User: The binder covers a patch of strands and neighbouring loops on a DUF1064 domain-containing protein from Ligilactobacillus pobuzihii.

The target, possibly one domain of the protein, is: MLDGYRFDSQQEASFYRQFIRGKCQQVSVHRPIRIIEPYQLGGTDCKGHDYKPDFVVIDQSGRGHLIDVKNSFTGYGVKADARLRFALIQSTQNQPVEVVIPRKGWFWLKIMDTKKKFEPIKMTSLDYDIHDYIGQ

The starting nanobody is: QVQLQESGGGLVQPGGSLRLSCAASGSISSDWFRGWYRQPPGKQREWVATIDDEGRTKYADSVKGRFAISRDNAKNTVYLQMNDLKPEDTAVYYCNAWLLLKPSWGQGTQVTVSS

The two are predicted to dock like this:
Amino acid sequence: MLDGYRFDSQQEASFYRQFIRGKCQQVSVHRPIRIIEPYQLGGTDCKGHDYKPDFVVIDQSGRGHLIDVKNSFTGYGVKADARLRFALIQSTQNQPVEVVIPRKGWFWLKIMDTKKKFEPIKMTSLDYDIHDYIGQ
Amino acid sequence: QVQLQESGGGLVQPGGSLRLSCAASGSISSDWFRGWYRQPPGKQREWVATIDDEGRTKYADSVKGRFAISRDNAKNTVYLQMNDLKPEDTAVYYCNAWLLLKPSWGQGTQVTVSS
């Protein structure tokens, strides 16, 4: 437990320590986002669906980041169900999911599910505008 | 949509105190972060303080120790207690809320610190 947060992996804790702690206007950890509201299918009730990003961050410039920490960008590291959840958030809410792999002093950044291959970007801080990399 | 309304601004002498309020109404089902920003005369808007839904606070260095952000969830209202006010604190103060990382802004309340 660090700063009152529980992390599910060493990679999440590492990302928090290096790039979030003391460097952002705000953060939440593992807080659910409603991505599908409860709905009717004919005459029957259907459940809503949530997604828990690893972090939601307001950076030093006031920009929001949805962050998911992974060990790799391969199909082994980012499984099909995660990719579908990312696509749902991105398509329904127009909010990029920033998939990151932390290293010592920097991290890889990738947006999944792009038509044109998104080559991972080396970043040293969260103080960036994702739209510089995906367009407006 | 969320609608935000600031109040509590005014004219105060240096060393004085003010308490700003920011009431929210409308659709706020995922209101994780609330914040205060300010725009000094002729300058860009700058961050002041942020509070999350669990009451965790963060402050800009220029106000740390003098300002306190708090929230009353029952009233859906966020406060900014401003103590030991200085002329450089003169600004229009805006509150905001992030709804799925999209900020919504209030209309602002003027704070003027002068002798």

How do they meet?

Advisor: The binder's CDR2 and nearby framework face a polar stretch around target Gln25 and Gln26, while CDR1 and CDR3 cover the hydrophobic target residues Ile33, Val56, Ile58 and Leu66. Numbering is sequential along each chain, without an antibody scheme. All structures and changes in binding here are computed, not measured.

User: Each step is compared with the incumbent, the best design so far. Binder Asp53, in CDR2, forms a salt bridge with target Arg31. What does Asp53Leu do?

Advisor: It ranks better and becomes the incumbent. Leucine only grazes the arginine, and binder Glu54 loses its salt bridge too. However, the backbone of binder Asp31 now hydrogen-bonds to target Arg31, and binder Leu100 reaches target Val56. The exposed charge pairs may be worth less than this adjusted fit.

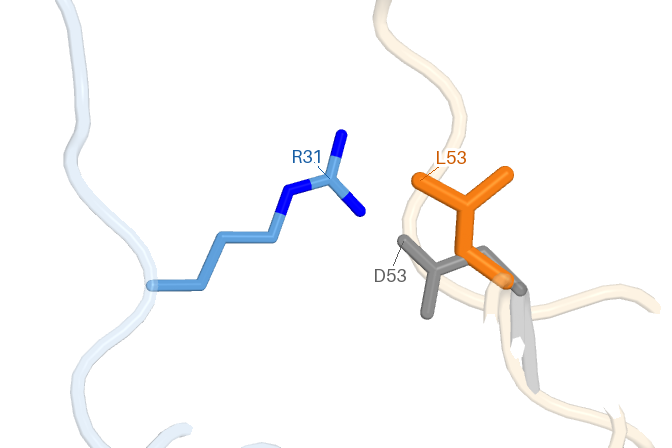
Asp53Leu beside target Arg31, with the old side chain gray, the new one orange and target residues blue. Dashes in these pictures mark polar contacts in a single prediction; the discussion ignores those that don't recur across predictions.

User: In CDR3, binder Trp98 rests against target Ile58. What about Trp98Phe?

Advisor: The variant ranks far worse. It has no reliable modelled pose, so its contacts cannot be read. The larger indole may be needed to cover the isoleucine or support the loop.

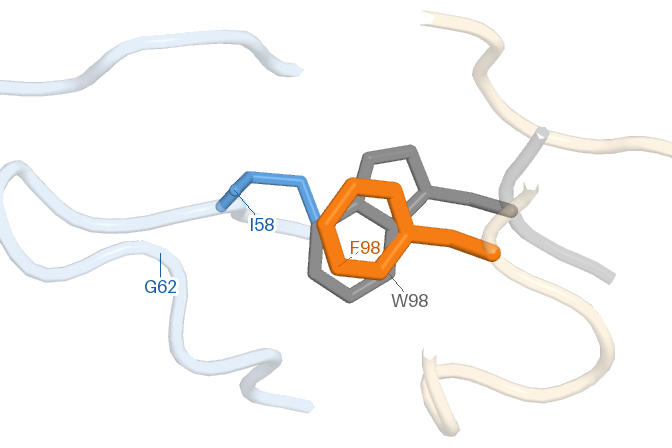
Trp98Phe with target Ile58 and Gly62.

User: Binder Lys58, in CDR2, lies against target Gln25 and Gln26. How does Lys58Asn fare?

Advisor: This is a better predicted binder, and the change joins Leu53 in the incumbent. Asparagine hydrogen-bonds to the backbone of target Gln25 and to Gln26. A short amide, able to both donate and accept, seems well matched to this polar strand.

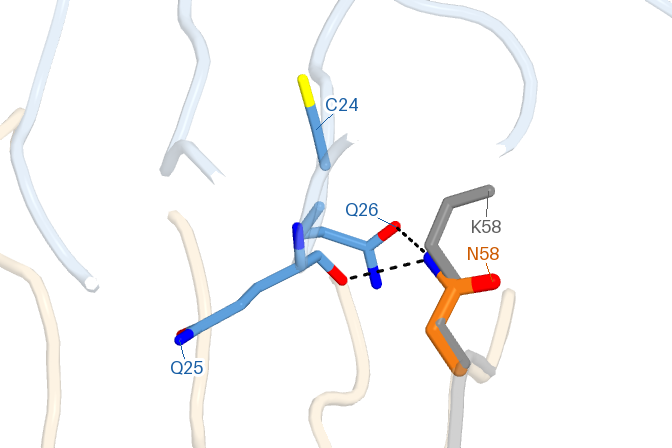
Lys58Asn with target Cys24, Gln25 and Gln26.

User: Binder Ser30, in CDR1, just brushes target Arg31. What happens with Ser30Trp?

Advisor: It is predicted to be very harmful. Tryptophan reaches target Gln93 and several CDR2 contacts appear, but binder Leu100 leaves target Val56. The bulky ring may shift the binder on the hydrophobic patch, though the contacts hardly explain so large a drop.

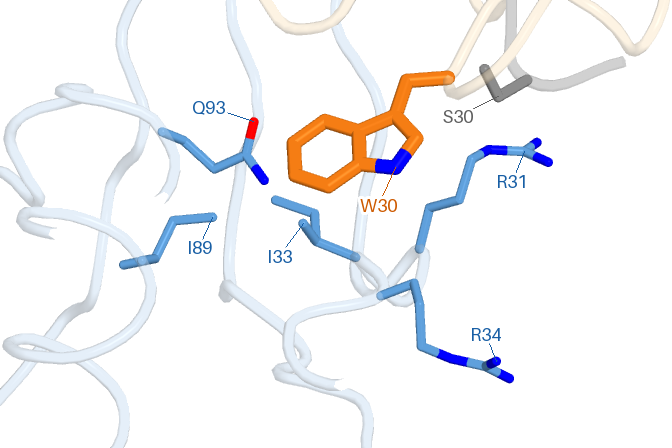
Ser30Trp with target Arg31, Ile33, Ile89 and Gln93.

User: Binder Leu101, in CDR3, nestles among target Val56, Gly64, His65, Leu66 and Gln95. And Leu101Tyr?

Advisor: That gives a much poorer predicted binder. Tyrosine keeps those neighbours except His65. Although binder Leu53 gains contact with target Arg31, binder Trp32, Asn58 and Leu100 lose their links to target Pro32, Gln26 and Val56, respectively. The ring probably fits this hollow badly and disturbs the wider interface.

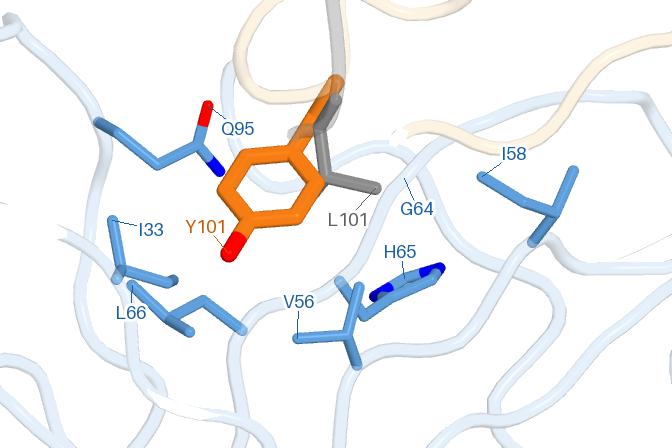
Leu101Tyr among target Val56, Gly64, His65, Leu66 and Gln95.

User: What does Leu101Gln do in the same hollow?

Advisor: It ranks worse. Glutamine hydrogen-bonds to target Gln95 and the backbone of Leu66, but loses target Val56, as does binder Leu100. Binder Trp32 also leaves target Pro32. The new bonds apparently cannot replace leucine's snug hydrophobic fit.

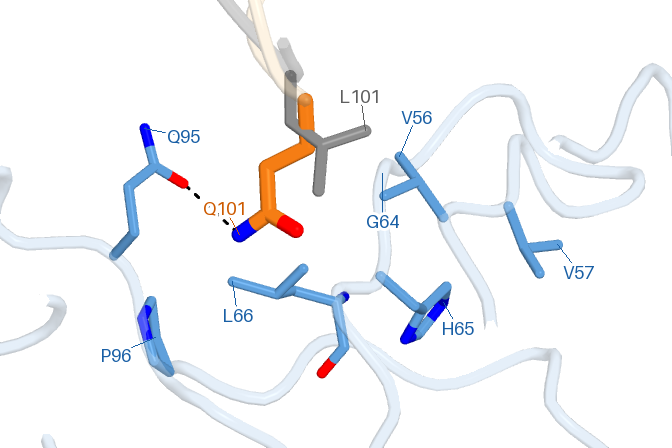
Leu101Gln among target Val56, His65, Leu66 and Gln95.

User: Binder Ile51, in CDR2, has only marginal contact with target Gln26. Does Ile51Val matter?

Advisor: It is predicted to be harmless, ranking about the same, and the incumbent keeps isoleucine. Valine is just as peripheral, so the missing methyl probably matters little. Binder Asn58 trades its hydrogen bond with target Gln26 for one with the backbone of target Cys24.

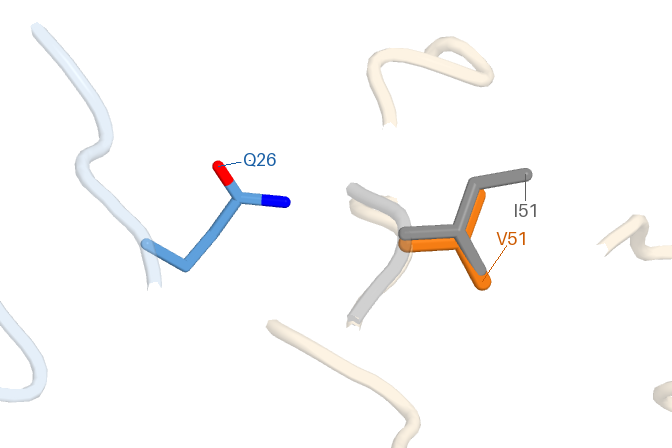
Ile51Val near target Gln26.

User: Next door, binder Asp52 skims target Gln26 and Val27. What comes of Asp52Leu?

Advisor: The design ranks far worse, and no dependable pose emerges. Such light contact does not explain this, but aspartate may help shape the CDR2 turn in a way leucine cannot.

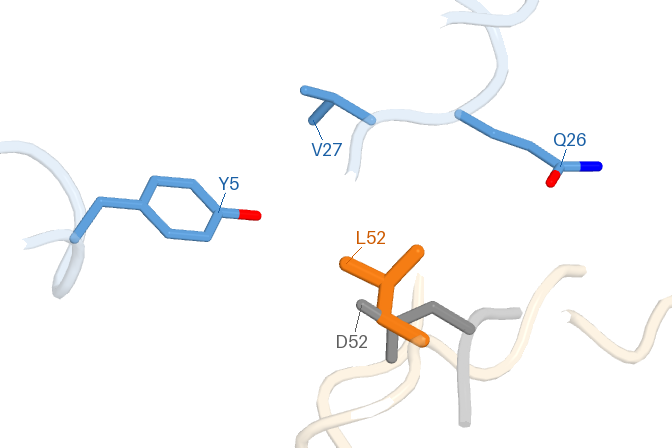
Asp52Leu with target Tyr5, Gln26 and Val27.

User: Binder Asn58 hydrogen-bonds to target Gln26 and the backbone of Gln25. How about Asn58Leu?

Advisor: Leucine makes it a poorer predicted binder. It touches both glutamines but cannot hydrogen-bond through its side chain, and a bond gained between binder Thr50 and the target Gln25 backbone does not compensate. Since the two side chains are similar in size, the amide is probably what counts.

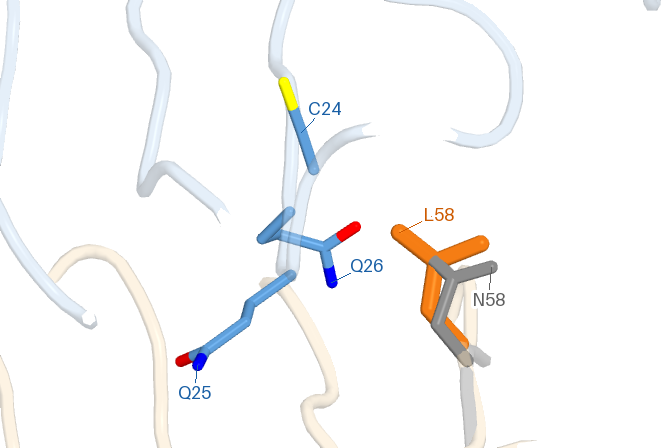
Asn58Leu with target Cys24, Gln25 and Gln26.

User: Binder Asp31, in CDR1, holds target Arg31 through a backbone hydrogen bond. What is the effect of Asp31Ile?

Advisor: The change is predicted to be helpful, so the incumbent now carries Ile31, Leu53 and Asn58. The backbone bond remains, and binder Leu53 settles against target Arg31. The isoleucine side chain makes no evident target contact, so it may act indirectly by steadying the loop.

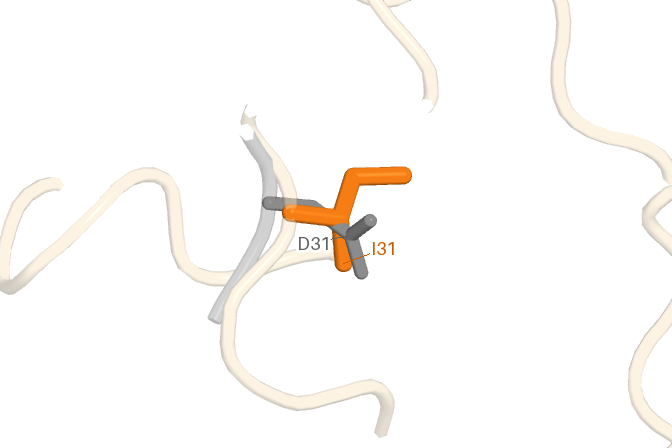
Asp31Ile, with no target residue close enough to be drawn.

User: Binder Asn58 now rests against target Gln25 as well as making its hydrogen bonds. What does Asn58Arg give?

Advisor: It ranks worse. Arginine only lies against target Gln26, with the hydrogen bonds and the Gln25 contact gone. Like the original lysine, it is probably too long to place its polar end on the strand.

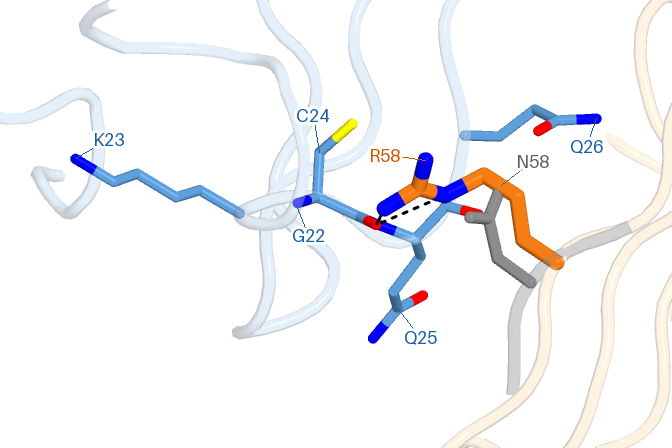
Asn58Arg with target Lys23, Cys24, Gln25 and Gln26.

User: Binder Trp32, in CDR1, spans target Ser28, Arg31, Ile33 and Val56. What about Trp32Ile?

Advisor: The result is a poorer predicted binder. Isoleucine touches only target Arg31, and the backbone bond from binder Ile31 disappears. Being hydrophobic seems insufficient here, since it takes the broad ring to reach target Ile33 and Val56.

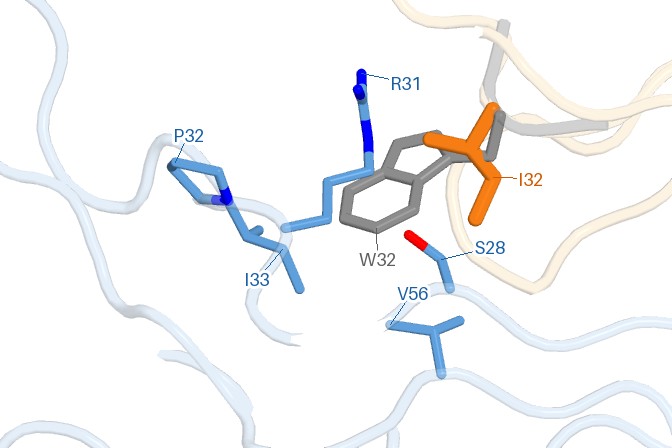
Trp32Ile with target Ser28, Arg31, Ile33 and Val56.

User: Binder Thr50, in CDR2, hydrogen-bonds to the backbone of target Gln25 and touches Gln26. How does Thr50Val compare?

Advisor: It is predicted to be harmful. Valine still touches target Gln26 but loses the backbone bond, while binder Asn58 switches from target Gln26 to the backbone of Cys24. Valine has nearly threonine's shape, which points to the missing hydroxyl as the cause.

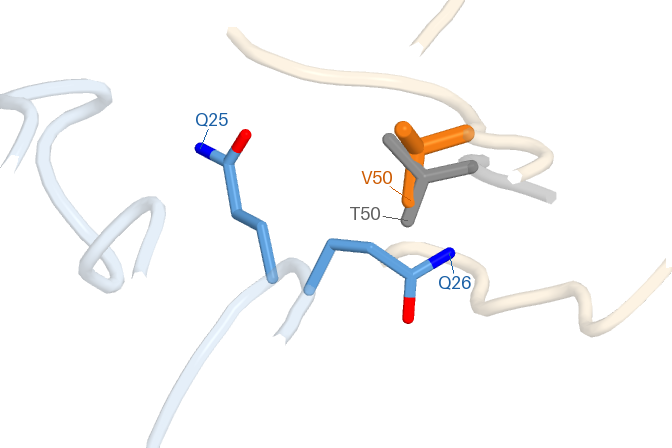
Thr50Val with target Gln25 and Gln26.

User: In CDR3, binder Leu100 sits on target Ile33 and Val56. What happens with Leu100Tyr?

Advisor: This one ranks worse. Tyrosine keeps both contacts and adds target Leu66, but binder Phe33 leaves target Val56, and binder Ile31 and Leu53 lose their hold on target Arg31. The larger ring seems to gain its contact by displacing other parts of the binder.

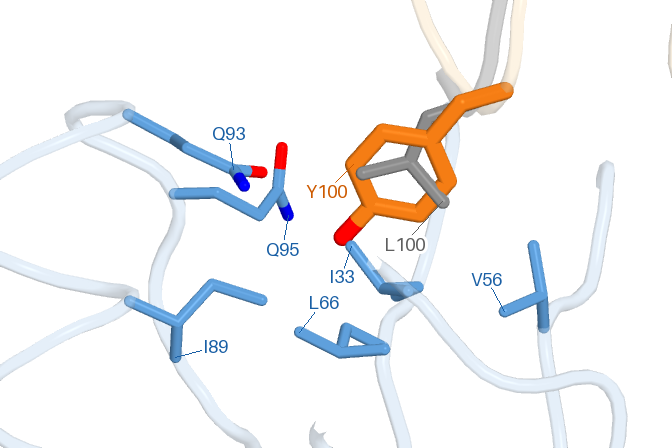
Leu100Tyr with target Ile33, Val56, Leu66 and Gln93.

User: And Leu100Asp, over the same two hydrophobic residues?

Advisor: It is a far poorer predicted binder. Aspartate makes no lasting target contact, and binder Leu101 loses target His65. A carboxylate is costly to take out of water, and this nonpolar patch probably offers nothing in return.

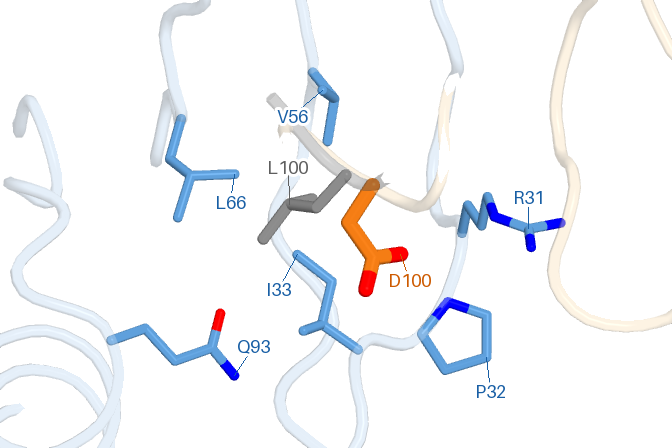
Leu100Asp with target Arg31, Ile33, Val56 and Leu66.

User: Binder Ile31 meets target Arg31 through its backbone. What does Ile31Arg do?

Advisor: It is predicted to be strongly harmful. The backbone bond fades to a glancing contact, and binder Arg56 loses its hydrogen bond to the backbone of target Gly4. Repulsion from target Arg31 may contribute, but isoleucine also beats the negative aspartate here, so loop shape may matter as well as charge.

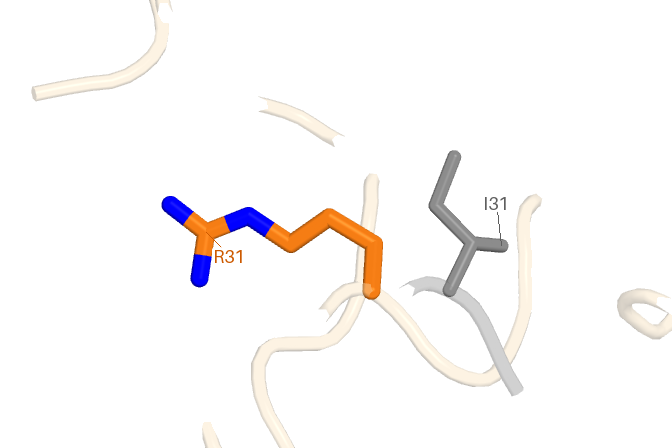
Ile31Arg, with no target residue near enough to be shown.

User: In the incumbent, binder Asp52 leans on target Gln26. How does Asp52Met fare?

Advisor: It ranks much worse. Methionine keeps that contact, but binder Arg56 loses its hydrogen bonds to target Gly4 and Gln26, and binder Asn58 loses its bond to target Gln26. Together with the leucine result, this suggests that aspartate organizes CDR2 so that its neighbours can bond.

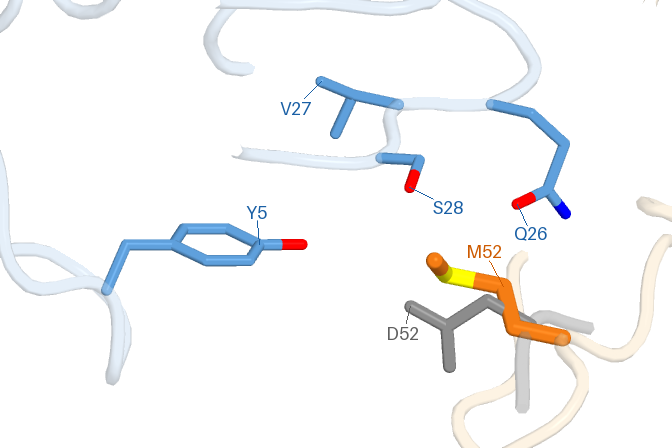
Asp52Met with target Tyr5, Gln26, Val27 and Ser28.

User: What about Asn58Tyr, replacing the binder amide that bonds to target Gln25 and Gln26?

Advisor: Tyrosine gives a much poorer predicted binder. It hydrogen-bonds to target Tyr5 and touches Gln25, Gln26 and Val27, but asparagine's bonds are gone. Binder Asp52 and Arg56 also lose their links to target Gln26. The ring likely crowds a site suited to a short amide.

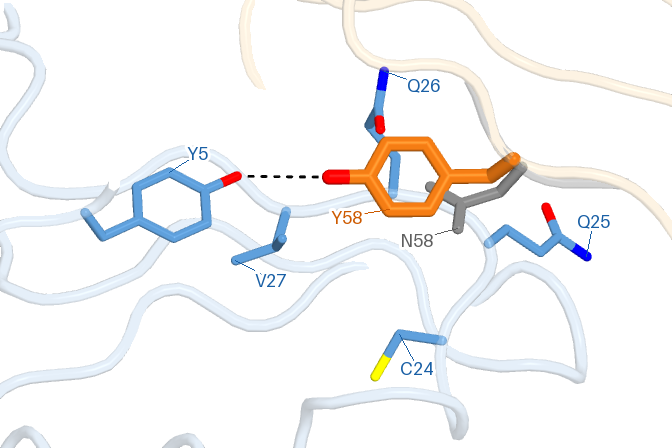
Asn58Tyr with target Tyr5, Gln25, Gln26 and Val27.

User: Which design comes out best overall?

Advisor: The one carrying Asp31Ile/Asp53Leu/Lys58Asn. It ranks far better than the start, and its interface is predicted with confidence.

Its sequence is: QVQLQESGGGLVQPGGSLRLSCAASGSISSIWFRGWYRQPPGKQREWVATIDLEGRTNYADSVKGRFAISRDNAKNTVYLQMNDLKPEDTAVYYCNAWLLLKPSWGQGTQVTVSS

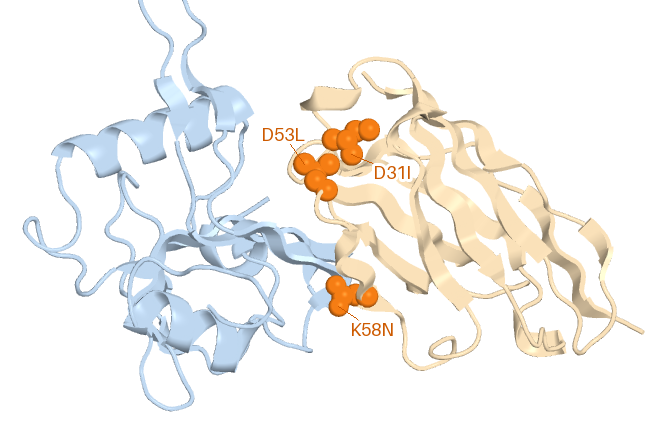
The whole final complex, with the target pale blue, the binder pale orange and side chains that differ from the start as orange spheres.

User: What does this target want from a binder?

Advisor: Along target Gln25 and Gln26, the predictions favor short polar side chains that can hydrogen-bond to the strand: binder Thr50 and Asn58, apparently supported by Asp52. Binder Tyr37, Trp47 and Arg56 also line this region, though their alternatives are untested.

Over target Ile33, Val56, Ile58 and Leu66, they favor closely fitted hydrophobic groups, with tryptophans at binder positions 32 and 98 and leucines at 100 and 101. Binder Phe33, also untested, bridges the two regions. Near target Arg31, uncharged binder Ile31 and Leu53 are preferred to the starting aspartates.

On the binder, the predictions argue against shrinking either of those tryptophans, putting bulky rings at 30, 58, 100 or 101, and making either CDR3 leucine polar. They also disfavor arginine at 31 or 58 and nonpolar replacements at 50, 52 or 58. A new contact tends not to pay when it disturbs those already in place.